The target was the NusA-like transcription termination signal-binding factor of a Candidatus Woesearchaeota archaeon, or possibly one domain of it: MVIKLNADTIFQMRLFRDITYVSCTDCFQVNNTLIFVTKKGDVGKAIGPQGRNIKTLRDKTNKNIKILEQSADCCSLIKNYLFPIKPKNCELVDQDGRQTAQIEFNSSRERRYLLDNQQRGLKELKEIVARYYSAVKDIRIL

The starting design was a 63-residue minibinder with three helices: MPSEELRRRFQYVEHQLYSTSGNPEDVMVFIRLYMEAVEQAKTGEEADEVYYKLLKEDEEAEQ

The two are predicted to dock like this:
């Protein structure tokens, strides 16, 4: 996937590095949440002690901040998004080139995590998946 | 006393849970159970295993 760079994105990625001392590989916004993607192992460094770096980022951007670990495939991306919730199953179902990601949870409480507040979490996850995996047309919670 | 690695893992867990649009009451449950798991565990994998055990017990107690 080709990441488009514009003036706002460049500014936000630079701000992220200046505050966290971690380089992000991508930066984009979903609603009022500014999402920074980092390499595996860098998330903790980016958050900082007591979440200090996140607090500074929120103060300077006036947006919700999410740091997401870079992923090699769709189900890995979904699992990184859900961490620490570990789905019982995540698989792609392919029918004529149209893919649906199917997620099964271990508990009702974990299932509500994505579905409460008018599916706000699920809608956010769908936008993130659509950014990286255009063949995935839907995400279904079993 | 949890290791520095486990304390950082807990901070990551807190960030993930608060940054996602979940039910606040459920988020507090997840955080409390994961914090308890980190205090019992020696590795991140063990913390996850303990967390899921605690979560299952918590759900059974509410039935």

The site on the target had a nonpolar stretch at Phe83, Pro84 and Ile85, flanked by Ile47, Ile54 and Lys66 on one side and by Arg109, Glu110, Arg112 and Tyr113 on the other. All structures and binding outcomes described here were computed, not measured.

## Mutant 1: D26N and Y51Q

Carrying D26N and Y51Q, the complex was predicted to be far less stable than with the starting design, our first working design. Binder Asp26, in helix 2, had formed salt bridges with target Arg109 and Arg112, which neutral asparagine cannot do. Tyr51, in helix 3, had only grazed target Pro84, Ile85 and Glu110. The mutant could not be placed reliably, and either mutation might have been responsible.

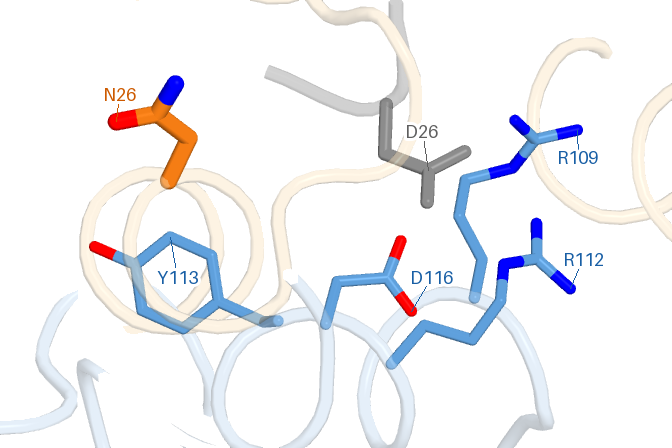
D26N laid onto the earlier design's pose, with the old side chain gray, the new one orange, and target Arg109, Arg112, Tyr113 and Asp116 blue. These views use one predicted model apiece and draw its polar contacts as dashes; the text goes by what most predictions agree on, which may be fewer bonds.

## Mutant 2: L17A and D26N

Introducing L17A and D26N sharply decreased the predicted affinity. Binder Leu17, in helix 1, had rested against target Pro84 and Tyr113, and alanine offers much less nonpolar surface. No dependable binding arrangement emerged. Losing Asp26's charge was again a suspect, but D26N was never tested alone.

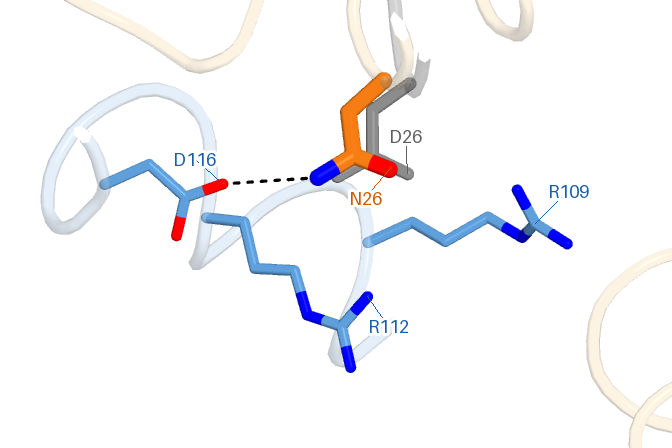
D26N with target Arg109, Arg112 and Asp116.

## Mutant 3: R9M

I'd call R9M a predicted loser for binding. Binder Arg9, in helix 1, had leaned on target Phe83, whereas methionine found no lasting partner. Hydrogen bonds from binder Gln16 to target Asn80 and from binder Glu59 to target Ser107 also disappeared, despite some gains elsewhere. Arginine's flat, charged tip may have suited the aromatic ring better.

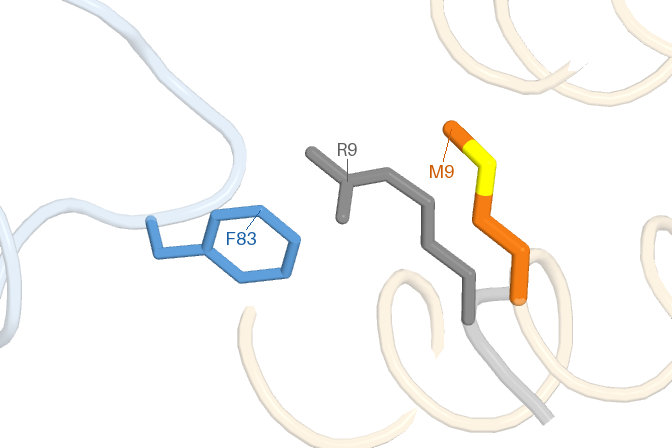
R9M with target Phe83.

## Mutant 4: V29I and Y52K

Together, V29I and Y52K were expected to weaken the complex. Binder residue 29, in helix 2, touched target Arg109 as either valine or isoleucine. Tyr52, in helix 3, had lain against target Lys86 and hydrogen-bonded to its backbone, but lysine made no persistent contact. Placing one positive charge near another was the likelier problem, though the pairing left this unproven.

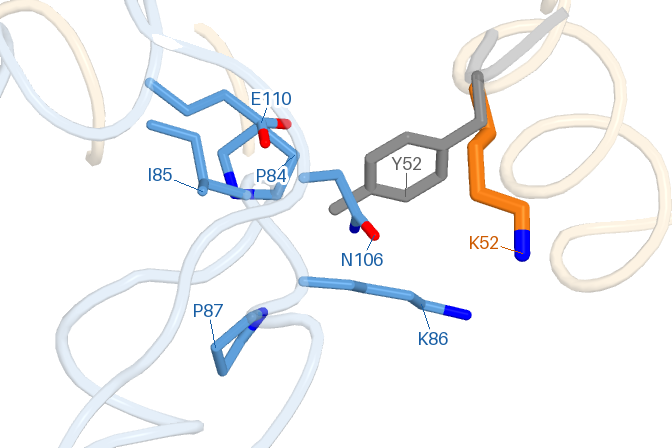
Y52K with target Pro84, Ile85, Lys86, Asn106 and Glu110.

## Mutant 5: L17I

On this prediction, L17I would make binding weaker. Binder Leu17 had reached both Pro84 and Tyr113 of the target, while isoleucine kept only Pro84. Binder Asn23 also stopped nestling against target Asp116. Isoleucine is the same size as leucine but branches nearer the backbone, which suggested that shape mattered here as well as hydrophobicity.

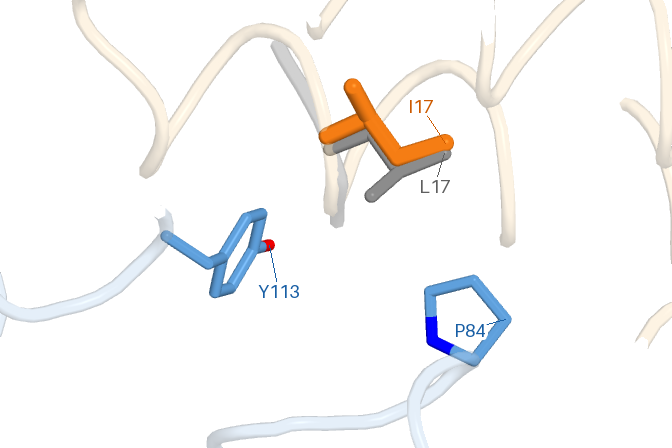
L17I with target Pro84 and Tyr113.

## Mutant 6: Y12M and H15R

Against Y12M with H15R, the working design was predicted to remain much the better binder. In helix 1, Tyr12 had covered target Val43, Ile47 and Phe83. His15 had met target Ile47, Ile54 and Lys66 and hydrogen-bonded to the Ile67 backbone. The mutant's position was uncertain. Removing a broad ring or bringing a positive charge toward Lys66 could each have hurt.

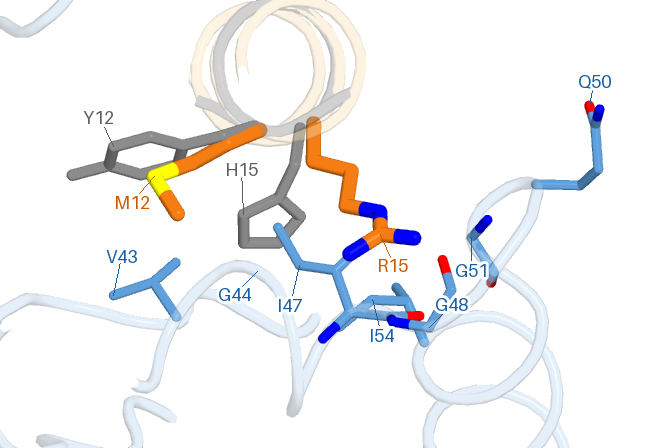
Y12M and H15R laid onto the earlier design's pose, with target Val43, Ile47, Gln50 and Ile54.

## Mutant 7: Y51F

With Y51F, the modelled complex appeared more stable, and this mutant became the working design. Where binder Tyr51 had only brushed the target, phenylalanine settled against Pro84 and Ile85. Dropping the hydroxyl probably suited this nonpolar patch. Other contacts shifted too: binder Thr20 gained a backbone hydrogen bond to target Arg120, while binder Phe30 lost touch with target Glu110 and Tyr113.

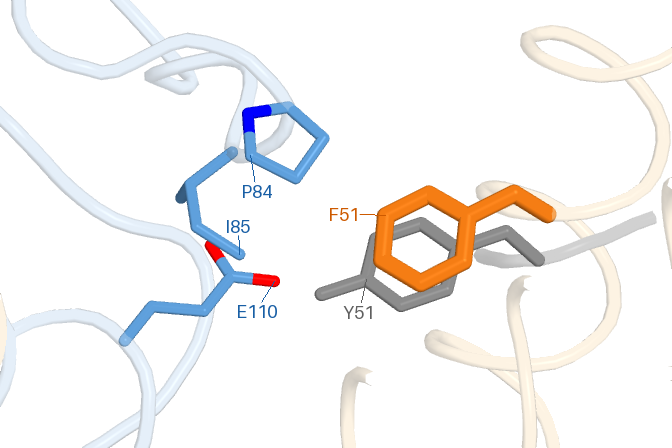
Y51F with target Pro84, Ile85 and Glu110.

## Mutant 8: R9N and L17E

Introducing R9N and L17E greatly lowered the computed affinity. No trustworthy complex was obtained, but the old contacts offered clues. Asparagine may have been too short to replace binder Arg9 at target Phe83, and glutamate put a charge where Leu17 had met target Pro84 and Tyr113. Both positions had already resisted gentler substitutions.

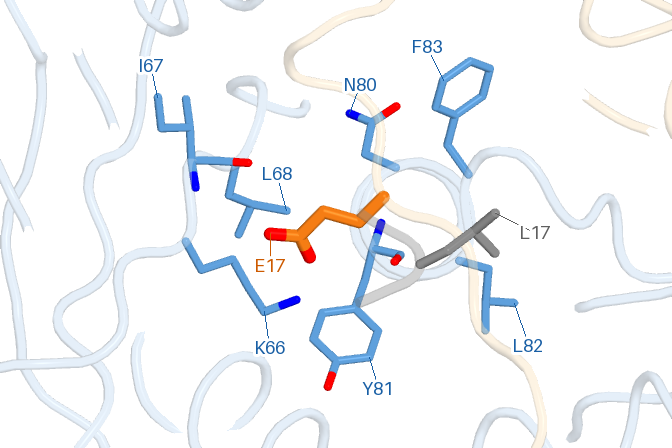
L17E laid onto the earlier design's pose, with target Lys66, Asn80, Tyr81 and Phe83.

## Mutant 9: S19T and V29I

I'd call S19T with V29I a predicted winner, and both were carried into the working design. Near the end of helix 1, Thr19 kept serine's hydrogen bond to target Lys66, gave up its close packing there, and added a backbone hydrogen bond to target Arg120. Ile29 still touched target Arg109. Keeping a hydroxyl at 19 plausibly suited the lysine, but neither mutation could be credited alone.

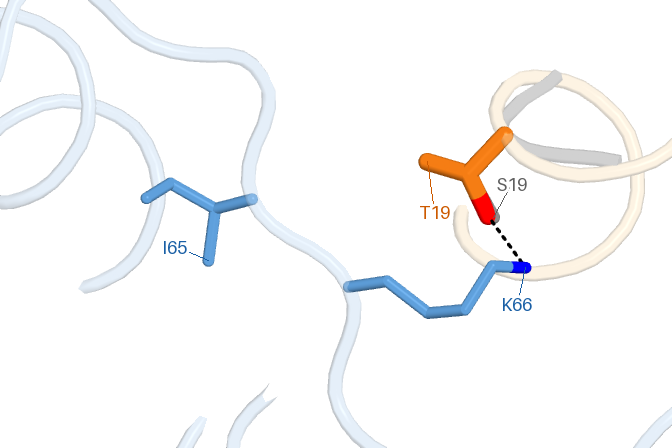
S19T with target Ile65 and Lys66.

## Mutant 10: R9F and Q11E

Note that R9F with Q11E was expected to weaken the complex severely. Binder Arg9 had again been resting on target Phe83, and Gln11, also in helix 1, had skimmed the target from Ile47 to Gly51. The mutant had no well-defined placement. The result fitted a preference for arginine at 9, although the new charge at 11 could also have contributed.

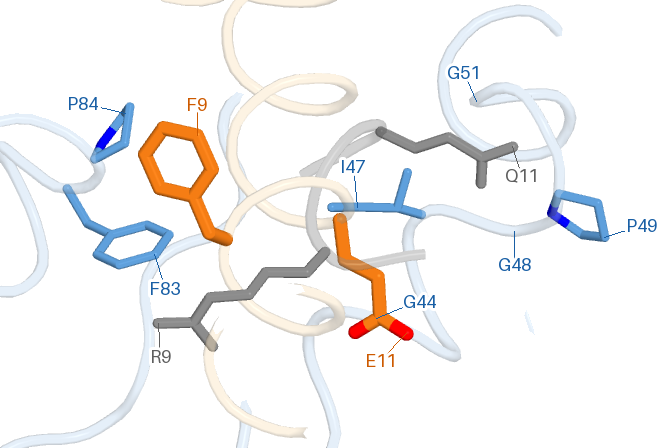
R9F and Q11E with target Ile47, Pro49, Phe83 and Pro84.

## Mutant 11: Q16Y and G22Q

On this prediction, Q16Y with G22Q would make binding far weaker. Binder Gln16, in helix 1, had hydrogen-bonded to the target backbone at Asn80, Tyr81 and Phe83, a role that a bulky tyrosine would struggle to copy. Gly22 lay lightly against target Tyr113, Asp116 and Asn117, in a binder loop that may have needed its flexibility. With no reliable structure, both explanations stayed tentative.

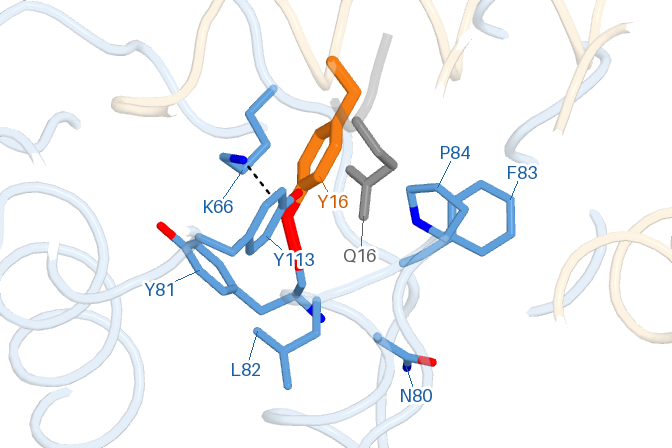
Q16Y with target Asn80, Tyr81, Phe83 and Tyr113.

## Mutant 12: E62S

With E62S, the mutant roughly matched the working design in predicted binding, and it was not kept. Binder Glu62, late in helix 3, had formed a salt bridge with target Arg109, which serine hardly reached. The bridge seemed dispensable, perhaps because binder Asp26 and Asp58 also paired with that arginine.

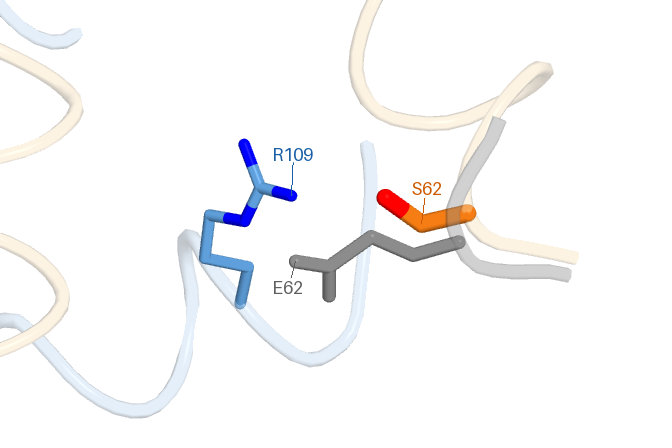
E62S with target Arg109.

## Mutant 13: R8Q and E62K

Carrying R8Q and E62K, the modelled complex appeared about as stable as before, so the working design stood. Residue 8, in helix 1, traded a faint contact with target Lys45 for one with Gly44. Lys62 replaced the salt bridge with a like charge near target Arg109. That this was tolerated again suggested that position 62 contributed little.

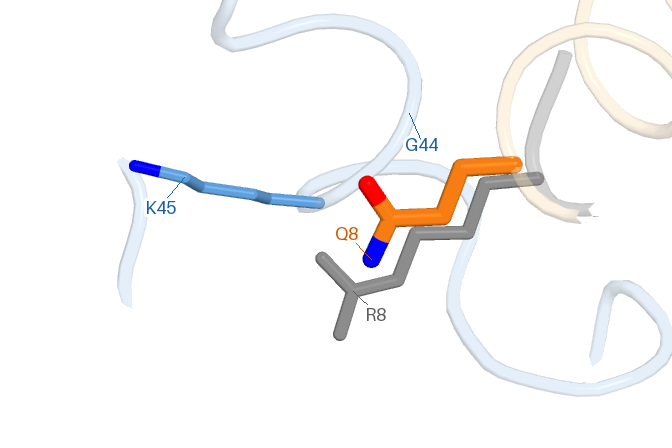
R8Q with target Gly44 and Lys45.

## Mutant 14: S21V

Introducing S21V decreased the predicted affinity. This binder loop residue touched target Tyr113 as either serine or valine, so the local contact did not explain the drop. Farther away, binder Tyr52 lost its hydrogen bond to the target's Lys86 backbone and its contact with Glu110, hinting at a shift in how the binder sat.

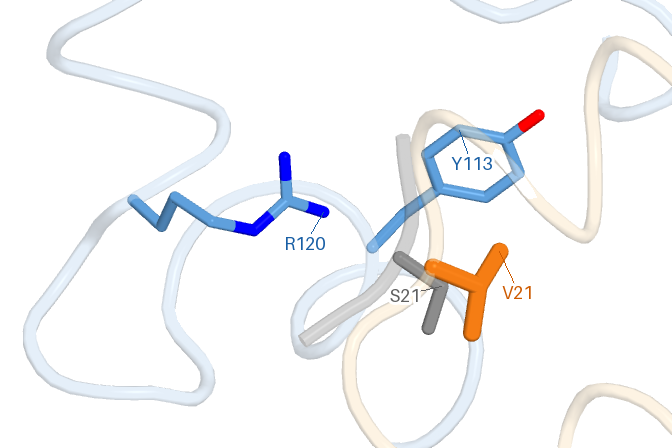
S21V with target Tyr113 and Arg120.

## Mutant 15: V13F

I'd call V13F a heavy loser for predicted binding. Binder Val13, in helix 1, had fitted against target Phe83 and Pro84, whereas phenylalanine met Pro84 and Ile85. Binder His15 lost its contacts with target Ile47 and Lys66, and its hydrogen bond moved from the Ile67 backbone to Ile65. The ring was probably too large for valine's space.

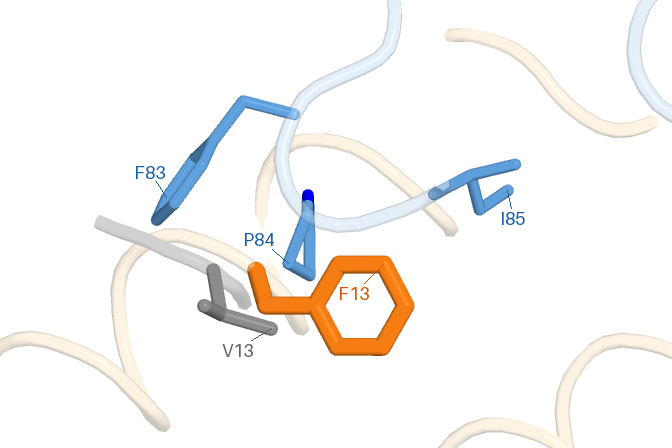
V13F with target Phe83, Pro84 and Ile85.

## Mutant 16: Q11Y and Y52Q

Q11Y with Y52Q was expected to strengthen the complex, and both entered the working design. Binder Tyr11 lay against target Gln50, which glutamine had only skimmed. Gln52 gave up tyrosine's contacts with target Ile85 and Glu110 but stayed beside Lys86, its hydrogen bond moving from that residue's backbone to Pro84's. Binder Arg8 also reached target Gly48 and Pro49.

Either mutation could have driven the gain. His15 shifted much as it had with V13F, so that shift alone was unlikely to explain the earlier loss.

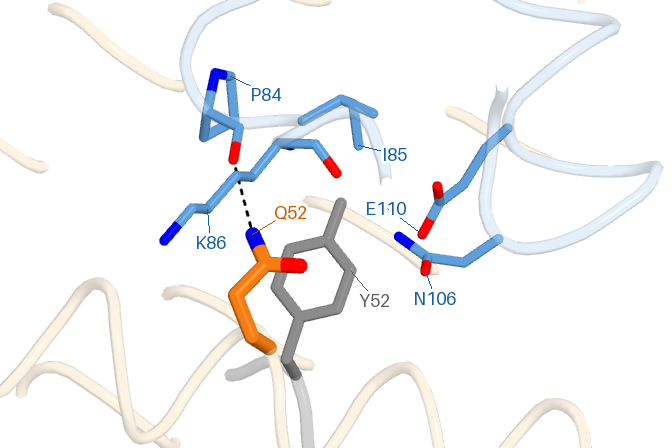
Y52Q with target Pro84, Ile85, Lys86, Asn106 and Glu110.

## Mutant 17: E4D and E62L

On this prediction, E4D with E62L would make binding little different, and neither was kept. Binder Glu4, early in helix 1, had scarcely reached target Pro49, and the shorter aspartate fell out of contact. Leu62 lost the salt bridge to target Arg109 and found no replacement. Both positions seemed peripheral.

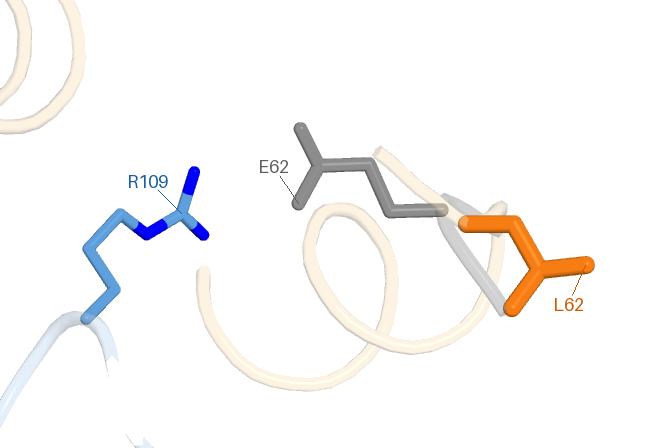
E62L with target Arg109.

## The final design

The best design overall was mutant 16, with Q11Y, S19T, V29I, Y51F and Y52Q. It had a confidently modelled interface and was predicted to bind far better than the start.

Its sequence was: MPSEELRRRFYYVEHQLYTTSGNPEDVMIFIRLYMEAVEQAKTGEEADEVFQKLLKEDEEAEQ

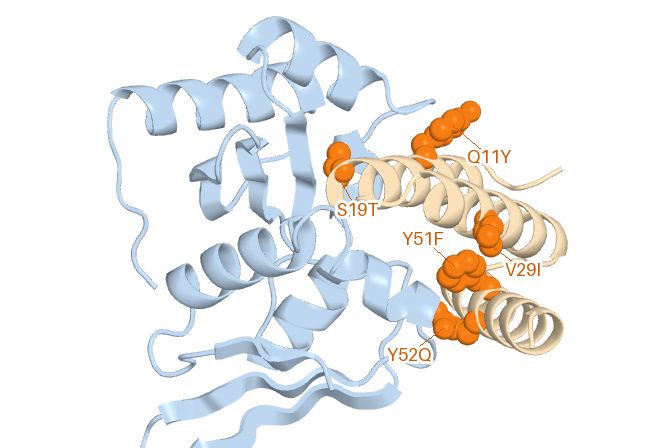
The whole final complex, with the target pale blue, the binder pale orange, and side chains that differ from the start as orange spheres.

The predictions favored close-fitting nonpolar side chains around target Phe83, Pro84 and Ile85: a small valine at binder position 13, leucine at 17 to reach target Tyr113 as well, and phenylalanine at 51. Arginine was preferred at 9, against Phe83. Each of these preferences was supported by a single mutation.

Evidence from paired mutations was less certain. It favored aromatic rings at binder positions 11 and 12, facing target Gln50 and the Val43/Ile47 patch, with histidine at 15. It also supported threonine at 19 toward target Lys66, aspartate at 26 toward target Arg109 and Arg112, and a neutral hydrogen-bonding residue at 52. Binder Gln16 and Gly22 seemed best left alone, although Gln16 was not among the final design's main contacts.

The predictions argued against bulk at 13, branching near the backbone at 17 or 21, and probably a positive charge at 52 beside target Lys86. Position 62 accepted very different side chains, so its salt bridge appeared to matter much less than the fit at the nonpolar center of the site.